The target is a bacterial L-2-amino-thiazoline-4-carboxylic acid hydrolase.

Target sequence: MTMLGNLNTILPEPVSDENEEVILDLLKRKVKGAAEIAVLLLNAMEERFGPEAREVVRQMGAGRSPTPRENAGEPESDLQEFCAQMEKNAAGSHTLERVTDEPDRIGYLFTRCLWAEAFLELGERELGLVMCASDKPTIKSHNPRLGFARTKMIMNGDDACDHVFFVEK

Starting minibinder: MSESDLEIYRNALEAIFASKALPNGNPEAARRFREAYDELIQMFEDDPDAEPTEEFLKALEAMEEQLEEFERELALEAELEEEER

Co-folded model of the target and the binder:
């Protein structure tokens, strides 16, 4: 499935293939713009606070405790709800497809990530990894009985991300 | 200089990262981004001796531009919903 194909799953009306290059260019610009703002802020932090600014940012990725939402429900229902919403949120910046689909386990293959492309082009792979590290706390905040695993990351030079969301025992 | 100022910068980075999970034109993403922007501005307005760096001012300009685009998109969507009533 292409990125336009994923995007068309969430639009009221599909965009034709002849507009794919223009649409992709607009999506790339939007993602890169946000990534550039993150880099500018990090640079400003470093100028003002010195090298410990990068340590603070690294801690955002490594040690953040999730804050569960107040109304966590049944884990399998919450898993399905989380993954459906994640697919919608990712459609404008990722190419992904569901490769495992069980009541308590949903696996994805991401073959393109515009965020990874942006941070790598900016030479800020480590800042991009901080953003990727939010994936696990995010599902834990949705329901603490849910888990997340991956073994491949585009941001690290792999050809895909192999995200798996599941109900923990 | 205080640890609370460093926290304001950290929160702004989190707001940018949170936009990854939200579609463009989402009111919640725009609200979080606006709040982060206002906090960065307020941080320097509260300190009359502060001199923001050129990099900080560039960050604010870029944030303001993206906020104006977000808010324009939301206003347009509201107009379209009004016309359908």

All structures and binding effects here are computed rather than measured, and they may be mistaken.

The first step, L6V/E14R, ranks about the same as the starting design. The binder's shorter Val6 keeps target Phe49 but no longer reaches Val56. Its Arg14 gives up the salt bridge that Glu14 makes with target Arg64 and only grazes Met60. Neither lost contact appears essential, and the starting design remains the best design so far.

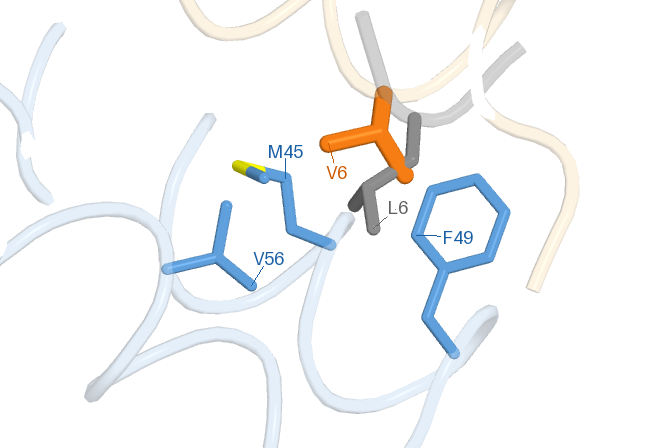
L6V beside target Met45, Phe49 and Val56, with the old side chain gray, the new one orange and target residues blue. These views use one predicted model apiece and draw its polar contacts as dashes; the text goes by what most predictions agree on, which may be fewer bonds.

L13F/M43Y gives a poorer predicted binder. Binder Leu13 lies against target Ala38, Leu41, Met45 and Met60, and phenylalanine extends that reach to Leu42, Val57 and Leu127. On the binder's second helix, Tyr43 hydrogen-bonds to target Arg48, while binder Asp5 loses its salt bridge to that arginine. The added contacts bring no net benefit, perhaps because the rings crowd the interface, and the pair is dropped.

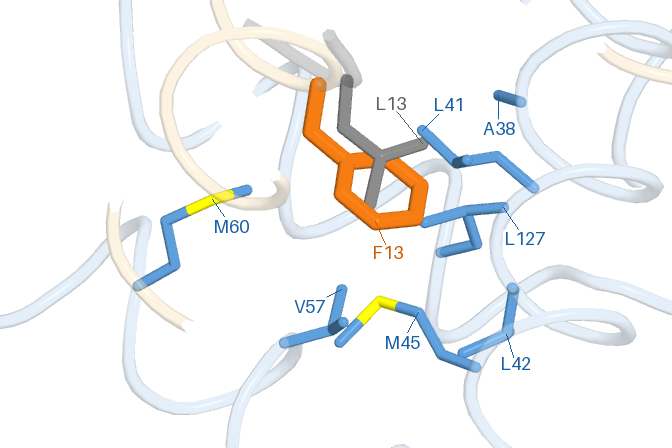
L13F among target Ala38, Leu41, Leu42, Met45, Val57, Met60 and Leu127.

With E14H/M63I, the design ranks far worse. The binder's His14 replaces the salt bridge to target Arg64 with a hydrogen bond, and its Ile63, on the third helix, touches target Ile37 as methionine does. Binder Phe17 trades target Met60 for Phe119. These modest changes do not explain so large a drop.

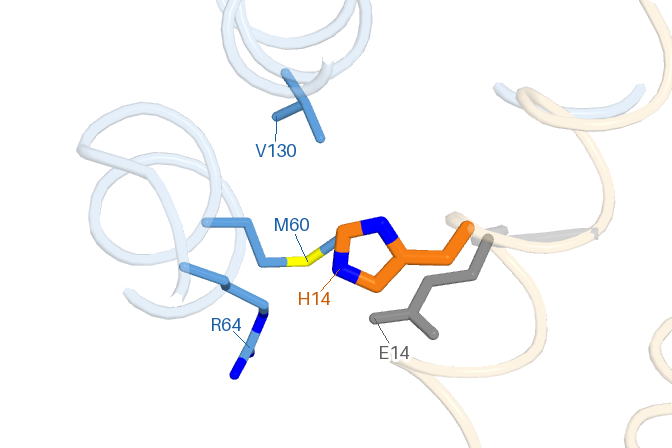
E14H with target Met60, Arg64 and Val130.

E14D/E73S leaves the ranking essentially unchanged. Though shorter, the binder's Asp14 still pairs with target Arg64 and rests on Met60. Its Ser73 cannot maintain the salt bridge from Glu73 to target Lys30, which suggests that this outlying charge pair contributes little.

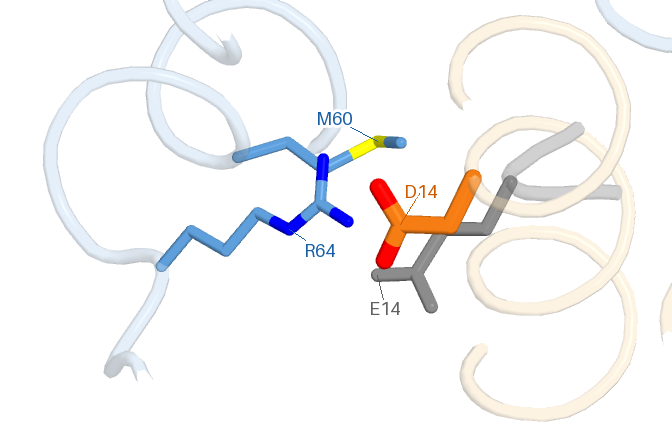
E14D next to target Met60 and Arg64.

K20Y/M63W ranks worse. Binder Lys20 lies along target Trp115 and Met131 and pairs with Asp135; tyrosine keeps Trp115 but otherwise turns to Lys30 and Ala34. The binder's Trp63, for all its size, only brushes target Ile37 and Leu41. Either ring may be an awkward fit, and neither is kept.

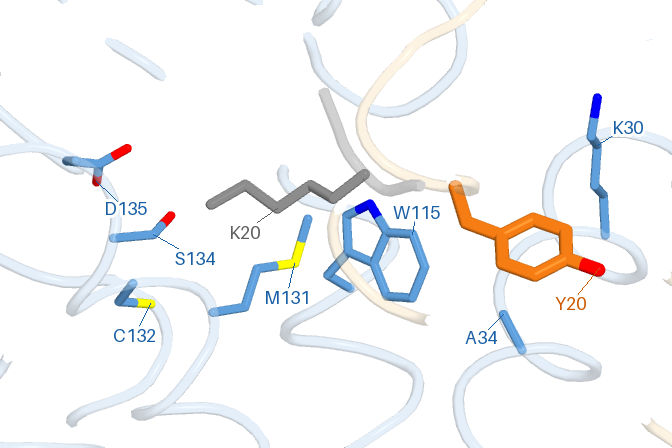
K20Y near target Lys30, Ala34, Trp115, Met131 and Asp135.

The step R10F/Q66N makes little difference to the ranking. Binder Arg10 rests on target Val56 and Met60, whereas phenylalanine covers Val57, Met60 and Gly61. The binder's Asn66 preserves the contact with target Ile37. Position 10 evidently tolerates a hydrophobic ring, with no clear gain in this pairing.

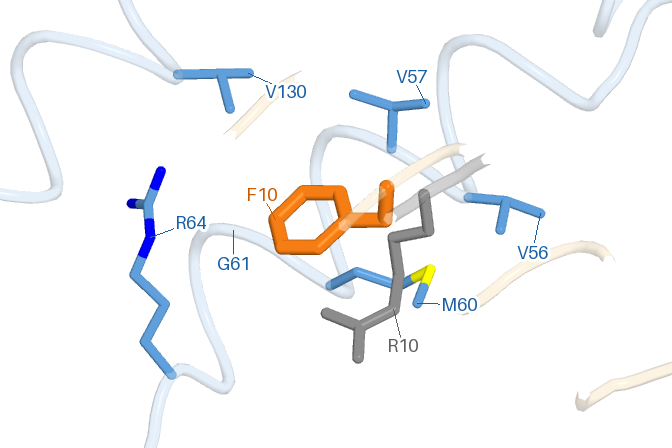
R10F with target Val56, Val57, Met60, Gly61 and Arg64.

L6F/A59L also ranks level with the best design so far. The binder's Phe6 adds target Met45 to Phe49 and Val56, and its Leu59 meets the same target Leu40 and Leu41 as alanine. Meanwhile binder Leu13 loses target Met45 and binder Met63 loses target Ile37, so the extra bulk may simply redistribute the packing.

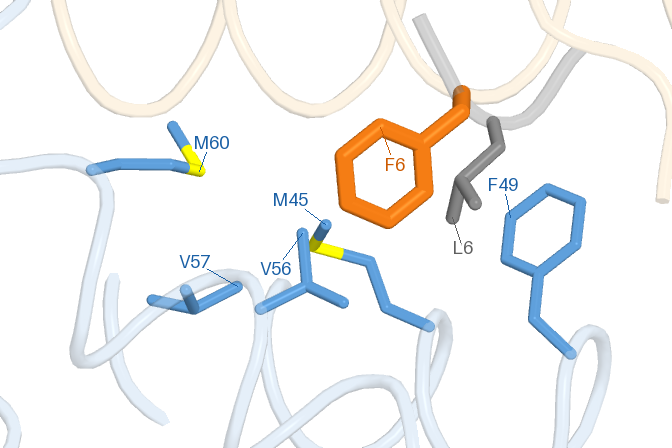
L6F against target Met45, Phe49 and Val56.

R10K/A62T is neither a better nor a poorer predicted binder. The binder's Lys10 retains both the positive charge and the contacts with target Val56 and Met60, and its Thr62 meets target Ile37 as alanine does. Similar contacts here go with a similar result.

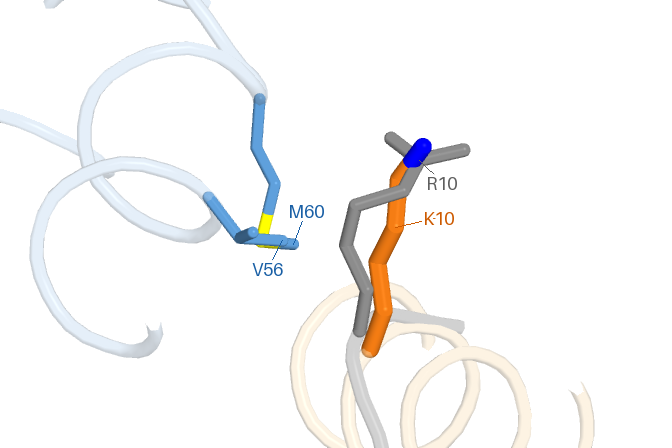
R10K beside target Val56 and Met60.

For M1I/A21K, the ranking holds about steady. The binder's Ile1 loses methionine's contact with target Phe49, and its Lys21 finds no lasting partner where alanine skims target Asn89. Both positions lie outside the helices and seem to bear little of the load.

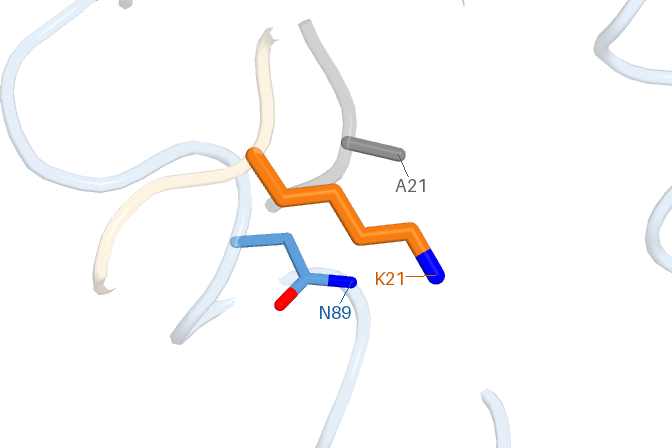
A21K near target Asn89.

L13A/L22M ranks far worse, and the binder can no longer be placed reliably on the target. Binder Leu22 has only a glancing contact with target Asn89, while its Leu13 occupies the hydrophobic patch around target Ala38, Leu41, Met45 and Met60. The space left by alanine is the likelier cause, although the swaps are not tested apart.

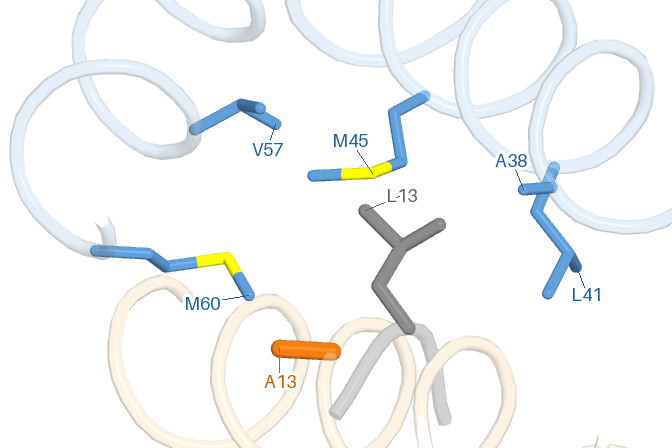
L13A, laid onto the earlier design's pose, among target Ala38, Leu41, Met45, Val57 and Met60.

A59I/M63S makes a poorer predicted binder. The binder's Ile59 still meets target Leu40 and Leu41, but its small, polar Ser63 scarcely reaches target Ile37. Every replacement of binder Met63 so far accompanies a decline, hinting that a long, flexible, nonpolar chain suits the site. Isoleucine's branching near the helix backbone could also cost something at position 59.

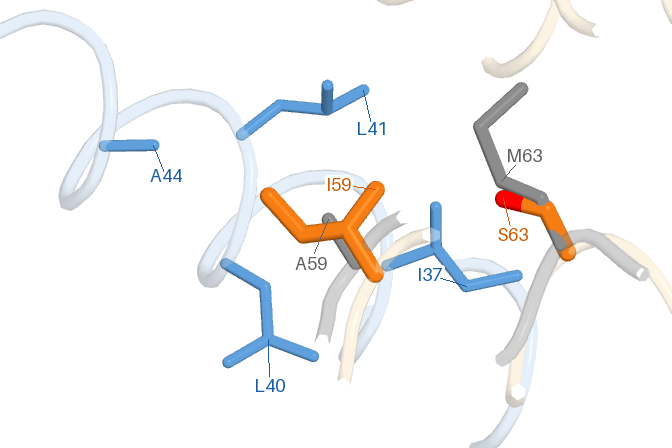
A59I/M63S facing target Ile37, Leu40, Leu41 and Ala44.

After Y9R/M43Q, the design ranks far worse and has no dependable binding pose. Binder Tyr9 lies among target Ala44, Met45, Arg48 and Phe49, so arginine would bring a positive charge into largely nonpolar surroundings next to another arginine. That is a plausible penalty, though making binder position 43 polar may add to it.

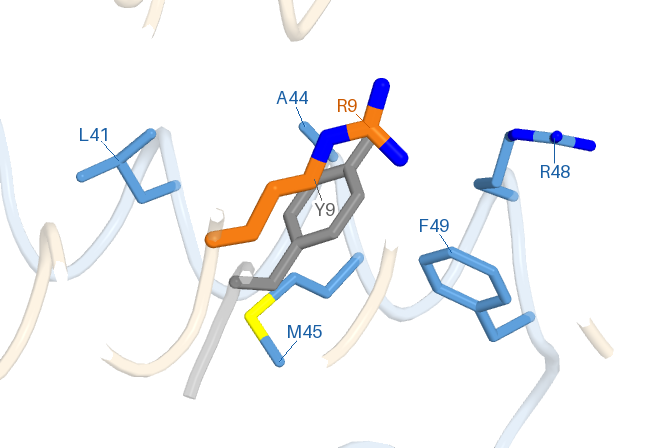
Y9R with target Leu41, Ala44, Met45, Arg48 and Phe49.

E14Y/M43E is a much poorer predicted binder. The binder's Tyr14 touches target Met60 and hydrogen-bonds to Arg64, and its Glu43 gains a salt bridge to target Arg48. These favorable-looking contacts do not account for the loss. Since the Arg14 variant holds its rank without pairing to Arg64, a ring at position 14 or the removal of binder Met43 is more suspect than the missing charge pair.

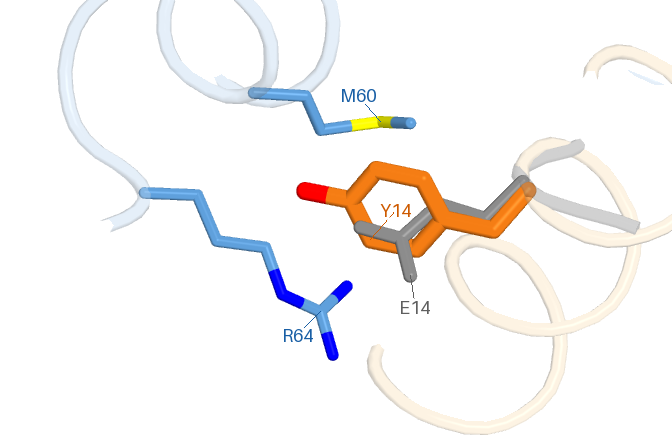
E14Y beside target Met60 and Arg64.

L40F/M43R ranks far worse, with no well-defined placement on the target. The binder's original Leu40 and Met43 make only slight contact with target Leu41 and Arg48, respectively. The new arginine may repel target Arg48, but designs with tyrosine, glutamine or glutamate at 43 also decline. A broader possibility is that these second-helix residues support the binder's own fold.

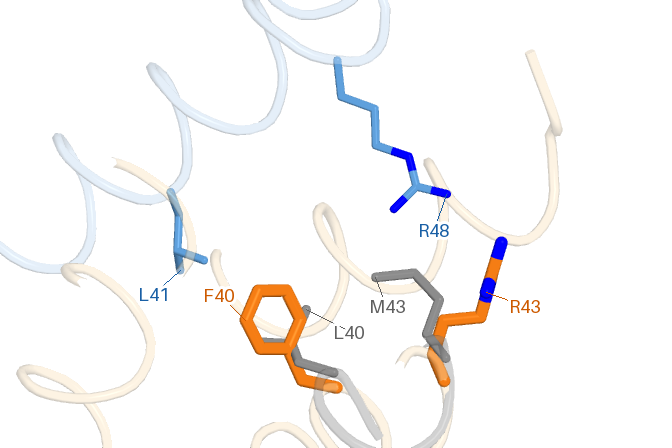
L40F/M43R near target Leu41 and Arg48.

Y9F/E55A ranks better and becomes the best design so far. The pose shifts, and the binder's Phe9, lacking tyrosine's hydroxyl, leaves target Ala44, Arg48 and Phe49 to settle among Leu41, Leu42, Met45, Ala53, Val56 and Val57. This nonpolar pocket should suit a plain ring, which needs no hydrogen-bond partner. The binder's Ala55 keeps target Ala44 and gives up a hydrogen bond to Asn43, but also removes a negative charge close to target Glu47. Deeper burial and less repulsion may both help, despite the loss of the salt bridge from binder Asp5 to target Arg48.

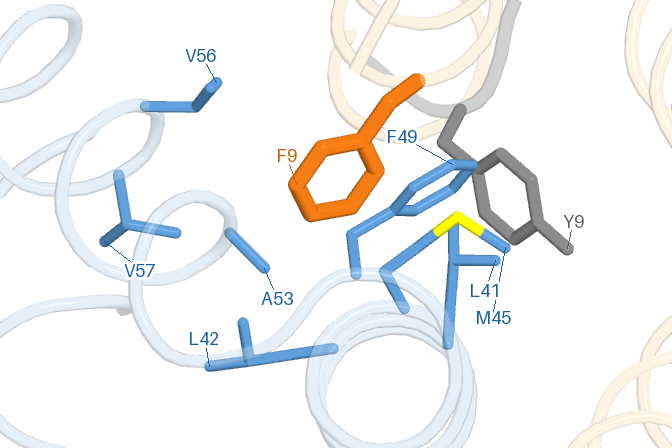
Y9F among target Leu41, Leu42, Met45, Phe49, Ala53, Val56 and Val57.

Built on that design, L6M/A12P ranks far worse. The binder's Met6 adds target Met45 and Phe49 to Val56, and its Pro12 presses on target Leu41, which alanine only grazes. The pose shifts again, however, and binder Phe9 withdraws from target Leu41 and Leu42 toward Arg48 and Phe49. Proline breaks a helix's backbone hydrogen bonding, making it the likelier culprit, especially as valine and phenylalanine are tolerated at position 6 in the starting design. Both swaps are discarded.

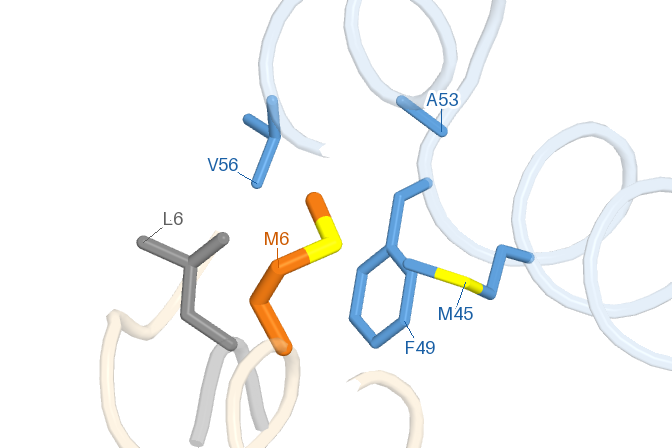
L6M with target Met45, Phe49, Ala53 and Val56.

R10E/K20A, added to Y9F/E55A, yields a better predicted binder and is kept. In the Y9F/E55A pose, binder Arg10 sits near the like-charged target Arg64; glutamate turns that encounter into a salt bridge while staying on target Met60. Binder Lys20, by now only brushing target Lys30, gives way to an alanine that fits against Lys30 and Trp115, and binder Phe17 also gains Trp115. Each swap removes a positive charge near a positive target residue, so either or both could explain the gain.

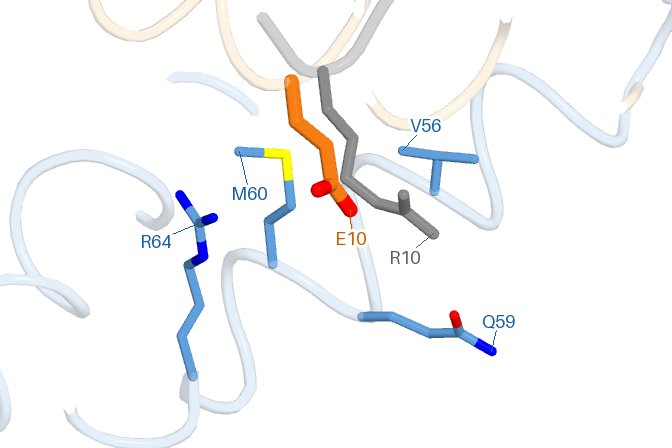
R10E with target Val56, Gln59, Met60 and Arg64.

The best design overall carries Y9F/R10E/K20A/E55A. It ranks far better than the start, and its interface is predicted with confidence.

Final sequence: MSESDLEIFENALEAIFASAALPNGNPEAARRFREAYDELIQMFEDDPDAEPTEAFLKALEAMEEQLEEFERELALEAELEEEER

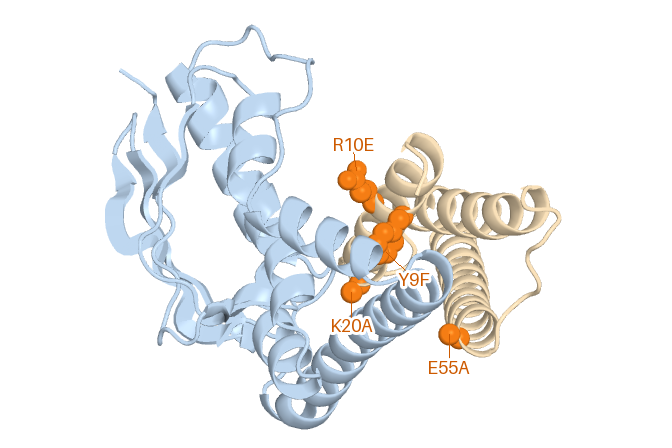
The final complex, with the target pale blue, the binder pale orange and side chains that differ from the start as orange spheres.

For this target, the predictions favor an unbroken first helix with a hydrophobic face. Binder Phe9 fills the pocket lined by target Leu41, Leu42, Met45, Ala53, Val56 and Val57, and binder Leu13 covers target Ala38, Leu41, Met60 and Leu127. The binder's Ile16 and Phe17, never varied, extend that face toward target Ile37 and Trp115, respectively. Around it, the favored binder has acidic residues at 10 and 14 facing target Arg64, and small, uncharged ones at 20, near target Lys30 and Trp115, and at 55, near target Ala44 and Glu47.

The predictions also favor keeping the binder's Leu13, Leu40, Met43 and Met63, and avoiding arginine at 9, proline at 12 and rings at 14 or 20. Because every swap comes with a partner, each of these preferences is an inference. Overall, a nonpolar ring seated in the pocket and compatible charges around it appear to matter more than simply adding contacts.